Scientist: A binder has to pay for stripping water from a surface that mixes greasy side chains, charges and exposed backbone. How does a nanobody manage that on the helices and strands of this zinc/iron-chelating domain-containing protein from Rhodospirillales?

The target sequence is: MSDRDCGECTLCCKLMGVPELKKPSAKWCASCDQGKGCSIYEERPQSCRNFQCFWLMDENFPDEFRPDRIHALAAFNDVKDSCVLHVDPAKPRAMGSPEVQALTDALLKVYSKVFFLCGKESAMMQR

The starting nanobody is: DVQLVESGGGLVQPGGSLRLSCAASGRSFSRLTYGWFRQAPGKEREFVVAIFSDGRTLDAVSLEGRFTISRDNAKNTVYLQINSLRPEDTAVYYCASIESGGIASAIDDGDMDYWGQGTLVTVSS

Colleague: Every structure and binding outcome here comes from computational prediction, not measurement. Numbering runs sequentially along each chain, not by an antibody scheme.

At the start, the binder's Thr57 and Asp59 in CDR2 and Val61 in the framework form backbone hydrogen bonds with the target's Gln126, Met124 and Ser122, respectively. Side chains from CDR2 gather around target Met125, while CDR3 reaches Met95 in a target helix. This design is our first baseline.

Scientist: What does the mutation D108E do, in CDR3?

Colleague: The mutant is predicted to bind about as tightly as the baseline, so Asp108 stays. Glutamate keeps the negative charge and adds a little reach, but neither side chain makes a lasting contact with the target in this comparison.

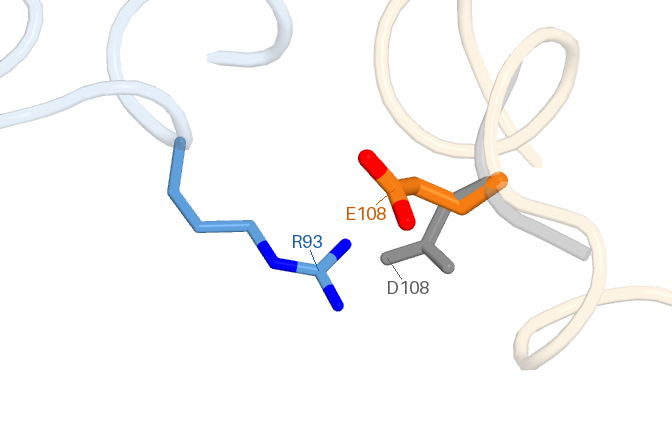
D108E is shown with target Arg93, with the old side chain in gray, the new one in orange and the target residue in blue. Dashes in these pictures mark polar contacts in a single prediction; only those that persist from model to model count as bonds in the text.

Scientist: And A104T, in the same loop?

Colleague: Predicted binding is essentially unchanged, and the mutation is not kept. The binder's alanine rests against target Met95, whereas threonine hydrogen-bonds to the backbone of target Gly96. This looks like an even trade of a nonpolar contact for a polar one.

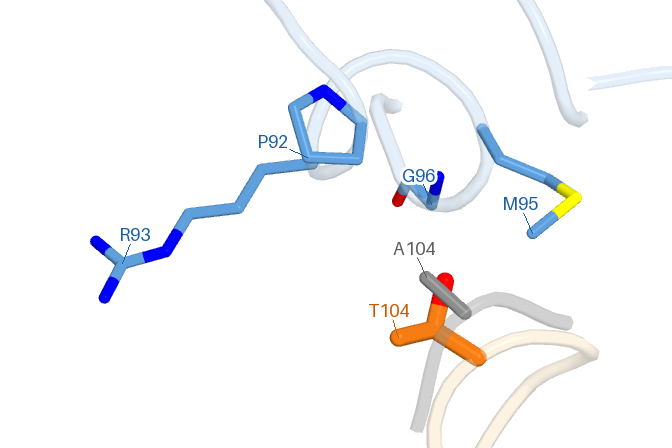
A104T is shown with target Pro92, Arg93, Met95 and Gly96.

Scientist: What happens with L58N in CDR2?

Colleague: It is predicted to bind far more weakly, so Leu58 remains. The leucine lies against Ala123 and Met125 on the target strand. Asparagine is similar in size but polar, and burying its amide among those nonpolar groups would probably be costly. The mutant cannot be placed reliably on the target, so that inference rests on the old contacts alone.

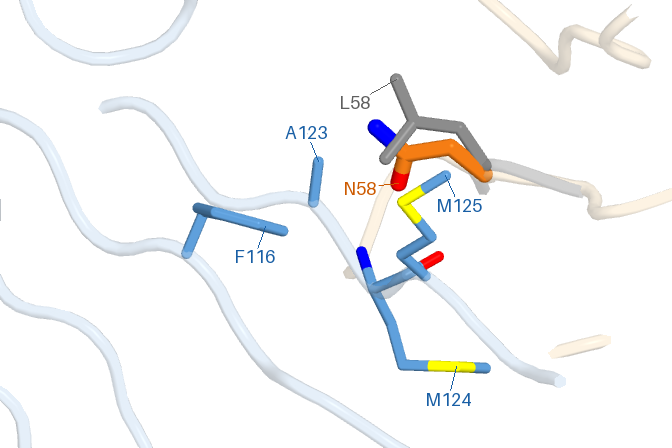
L58N, laid onto the earlier design's pose, is shown with target Phe116, Ala123, Met124 and Met125.

Scientist: How about R56Y, also in CDR2?

Colleague: There is no real change in predicted binding, and the baseline stands. The binder's Arg56 forms a salt bridge with target Asp105 and leans on target Leu108 and Met125. Tyrosine gives up the bridge, keeps the nonpolar contacts and also meets target Arg127, which may offset the loss.

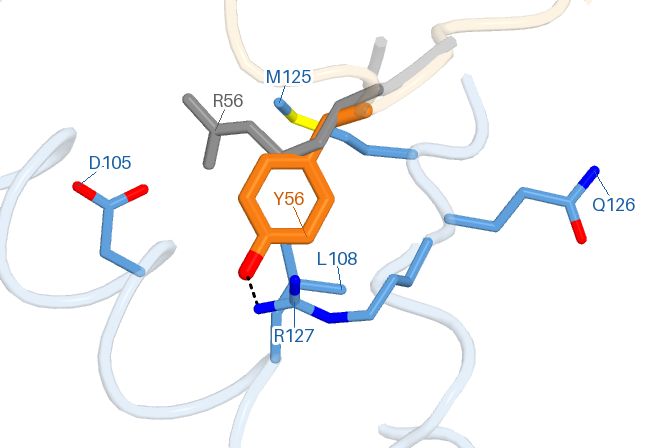
R56Y is shown with target Asp105, Leu108, Met125, Gln126 and Arg127.

Scientist: And R56A?

Colleague: This mutant is predicted to bind more tightly, and it becomes the baseline. Alanine loses the arginine's contacts with target Asp105, Leu108 and Met125, and sits against target Arg127. Meanwhile the binder's Asp54 gains a salt bridge to Arg127, and its Leu58 reaches target Phe116. Tyrosine also touches Arg127 without any benefit, so the likely explanation is that a small side chain lets its neighbours settle into better positions.

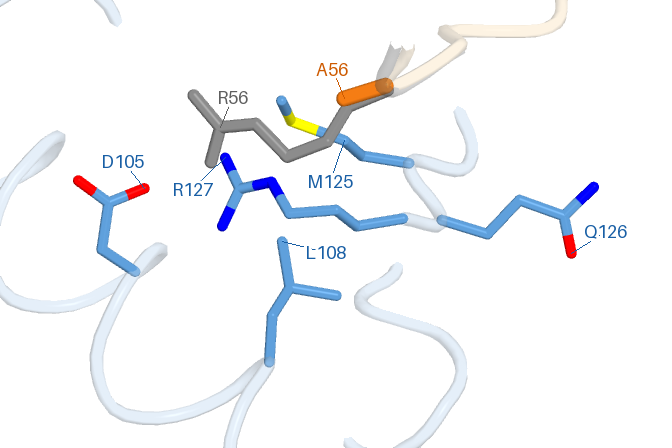
R56A is shown with target Asp105, Leu108, Met125, Gln126 and Arg127.

Scientist: What about D59L, further along CDR2?

Colleague: With leucine there, the nanobody is predicted to bind more weakly, so Asp59 is retained. Both residues make the same backbone hydrogen bond to target Met124, and the contacts do not explain the difference.

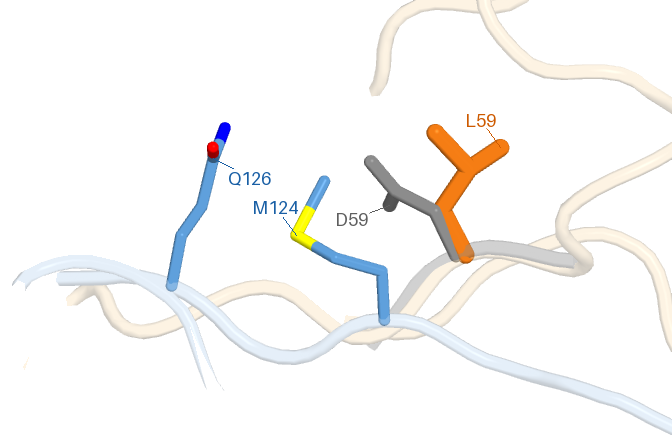
D59L is shown with target Met124 and Gln126.

Scientist: Back in CDR3, what does D108H do?

Colleague: Predicted binding stays level, and the baseline keeps its aspartate. In this baseline, the binder's Asp108 does form a salt bridge with target Arg93, while histidine finds no stable partner. The bridge seems to be worth little, as is common when water competes for surface charges.

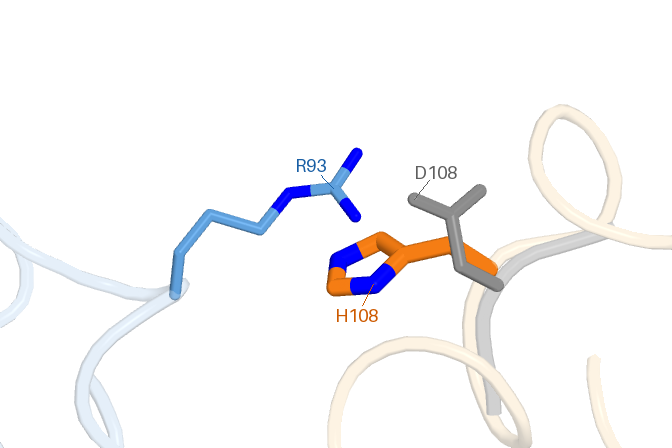
D108H is shown with target Arg93.

Scientist: How does A104Y fare?

Colleague: It is predicted to bind more tightly, and it joins R56A in the baseline. Where the binder's alanine meets only target Met95, tyrosine also lies against Pro92 and Arg93 in that helical patch. A broad ring can cover proline and the hydrocarbon part of arginine. That extra coverage plausibly explains a gain that the smaller threonine does not deliver.

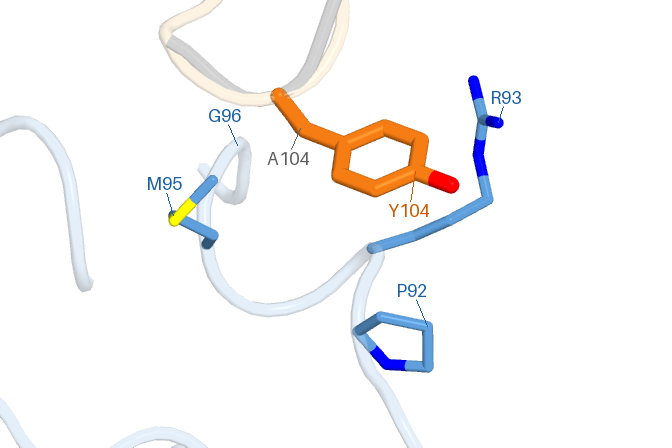
A104Y is shown with target Pro92, Arg93, Met95 and Gly96.

Scientist: What if A56R puts the arginine back into this baseline?

Colleague: Then the nanobody is predicted to bind far more weakly, and Ala56 stays. Arginine recovers its bridge to target Asp105 and its contacts with target Leu108 and Met125, and the binder's Leu58 picks up target Met124. However, the salt bridges from binder Asp54 to target Arg127 and from binder Asp108 to target Arg93 disappear. Given the neutral result of D108H, the Asp54 bridge is probably the more serious loss.

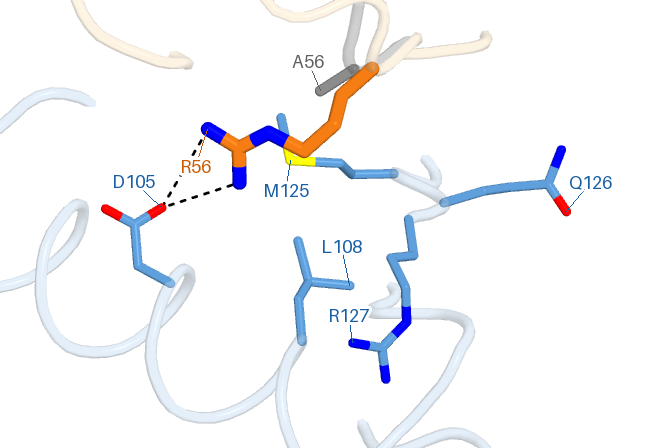
A56R is shown with target Asp105, Leu108, Met125, Gln126 and Arg127.

Scientist: And tryptophan there, A56W?

Colleague: That mutant is also predicted to bind far more weakly and is set aside. Tryptophan spreads over target Leu108, Met125, Gln126 and Arg127, yet the binder's Asp54 again loses its bridge. Bulk at position 56 appears to displace an interaction worth more than the surface it covers.

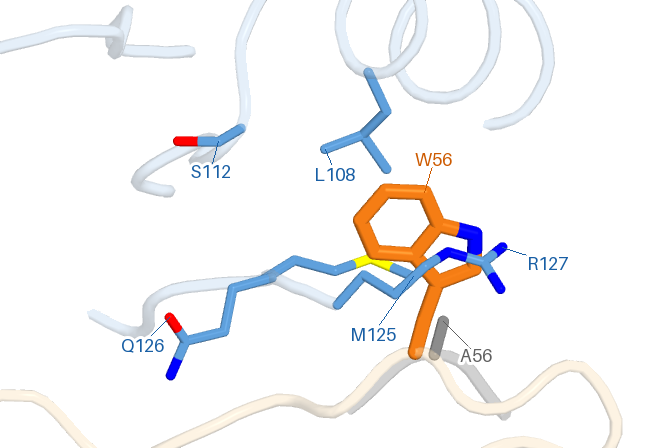
A56W is shown with target Leu108, Ser112, Met125, Gln126 and Arg127.

Scientist: What does D54N do, in the same loop?

Colleague: The prediction is that it binds far more weakly, so Asp54 is kept. Asparagine has nearly the same shape but lacks the charge that pairs with target Arg127. This supports the importance of that salt bridge, although the mutant's modelled placement is too uncertain to say what asparagine touches.

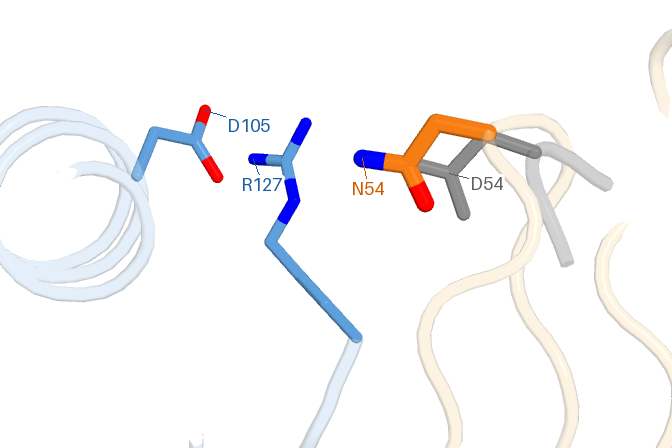
D54N is shown with target Asp105 and Arg127.

Scientist: What about G102N in CDR3?

Colleague: The mutant is predicted to bind more tightly and is carried forward as the baseline. The binder's glycine only grazes target Gly96 and Gln101, whereas asparagine settles against Gly96. A glycine in a target helix leaves room above the backbone, which the added side chain may fill. The gain comes even though the binder's Asp108 loses its bridge to target Arg93.

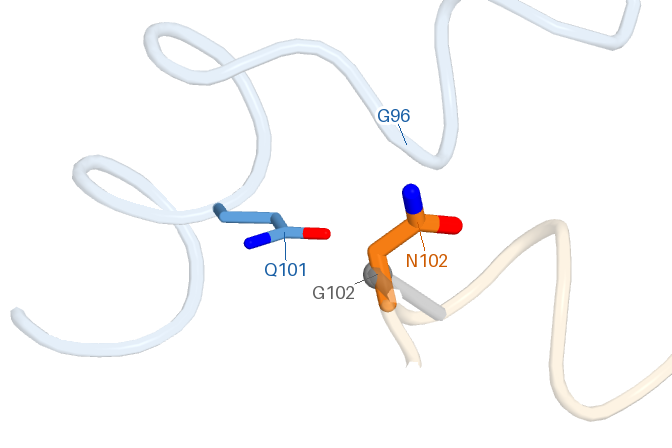
G102N is shown with target Gly96 and Gln101.

Scientist: And I107L, further along that loop?

Colleague: The two are predicted to bind about equally, so Ile107 remains. Isoleucine just brushes target Met95 and Ala123, while leucine makes fuller contact with Met95. Moving the branch of an equally sized nonpolar side chain apparently changes too little to matter.

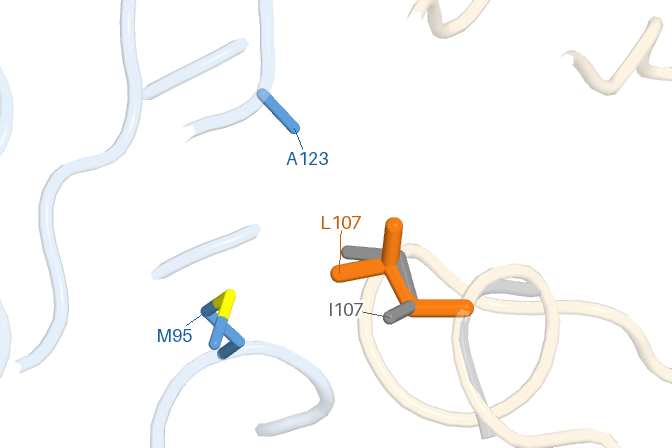
I107L is shown with target Met95 and Ala123.

Scientist: How does F52I fare, in CDR2?

Colleague: It is predicted to bind far more weakly, and Phe52 stays. The ring lies against target Met125, a favorable pairing of an aromatic face with a sulfur-containing side chain. Isoleucine loses that contact and only skims target Arg127.

The binder's CDR3 contacts shift too. Asn102 gains a hydrogen bond to the backbone of target Gly96, and Tyr104 meets target Gln101 and Thr104. But Ile103 loses target Met95 and Thr104, along with its backbone hydrogen bond to target Gln101. The ring may therefore help seat both loops.

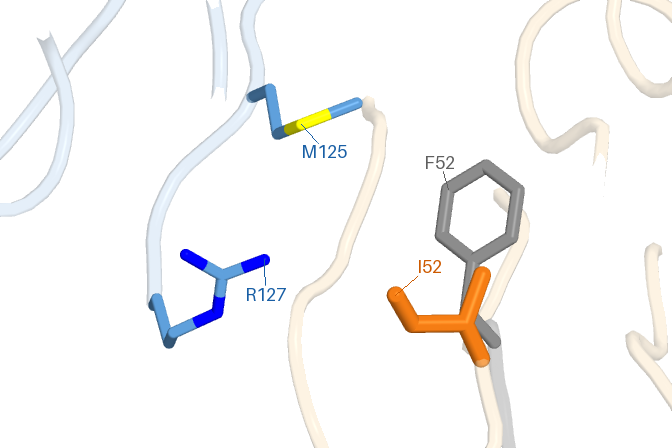
F52I is shown with target Met125 and Arg127.

Scientist: What does S105E do, in CDR3?

Colleague: It leaves predicted binding much the same and is not adopted. Neither serine nor glutamate holds a persistent contact with the target, so the added charge seems to have no partner.

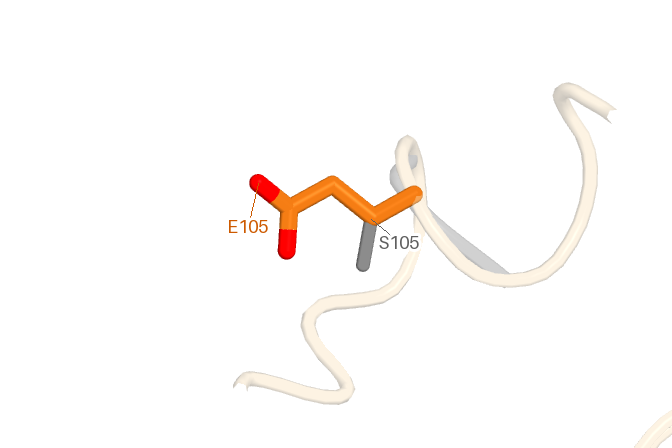
S105E is shown with no target residue close enough to be drawn.

Scientist: Which design comes out best overall?

Colleague: The one carrying R56A, G102N and A104Y. It is predicted to bind far more tightly than the starting nanobody, and its interface is modelled with confidence.

Its sequence is: DVQLVESGGGLVQPGGSLRLSCAASGRSFSRLTYGWFRQAPGKEREFVVAIFSDGATLDAVSLEGRFTISRDNAKNTVYLQINSLRPEDTAVYYCASIESGNIYSAIDDGDMDYWGQGTLVTVSS

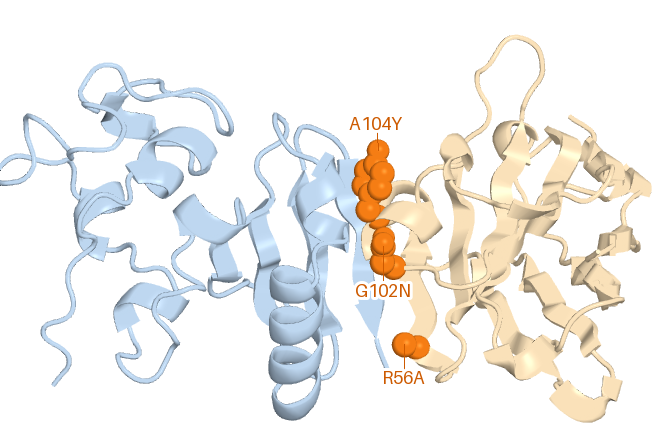
The whole final complex is shown with the target in pale blue, the binder in pale orange and the side chains that differ from the start as orange spheres.

Scientist: So what does this target want from a binder?

Colleague: Along the target strand, the predictions favor backbone pairing through the binder's Thr57, Asp59 and Val61, with nonpolar cover alongside. That means an aromatic ring at binder position 52 against target Met125, and leucine at 58 against target Phe116, Ala123 and Met125. They also favor a negative charge at binder position 54 for target Arg127, with a small residue at 56 beside it.

On the helical side, they favor the binder's Asn102 against target Gly96, and a broad ring such as Tyr104 over target Pro92, Arg93 and Met95. The binder's Ile103 spans the helical and strand regions, and its Asp111 pairs with target Arg93, though no mutant tests either. Binder positions 105, 107 and 108 are indifferent to the substitutions tried.

In the binder, the predictions argue against a polar residue at 58, losing the ring at 52, neutralizing 54 and putting leucine at 59. Once Asp54 pairs with target Arg127, they also disfavor bulk at 56, even when the larger side chain touches more of the target.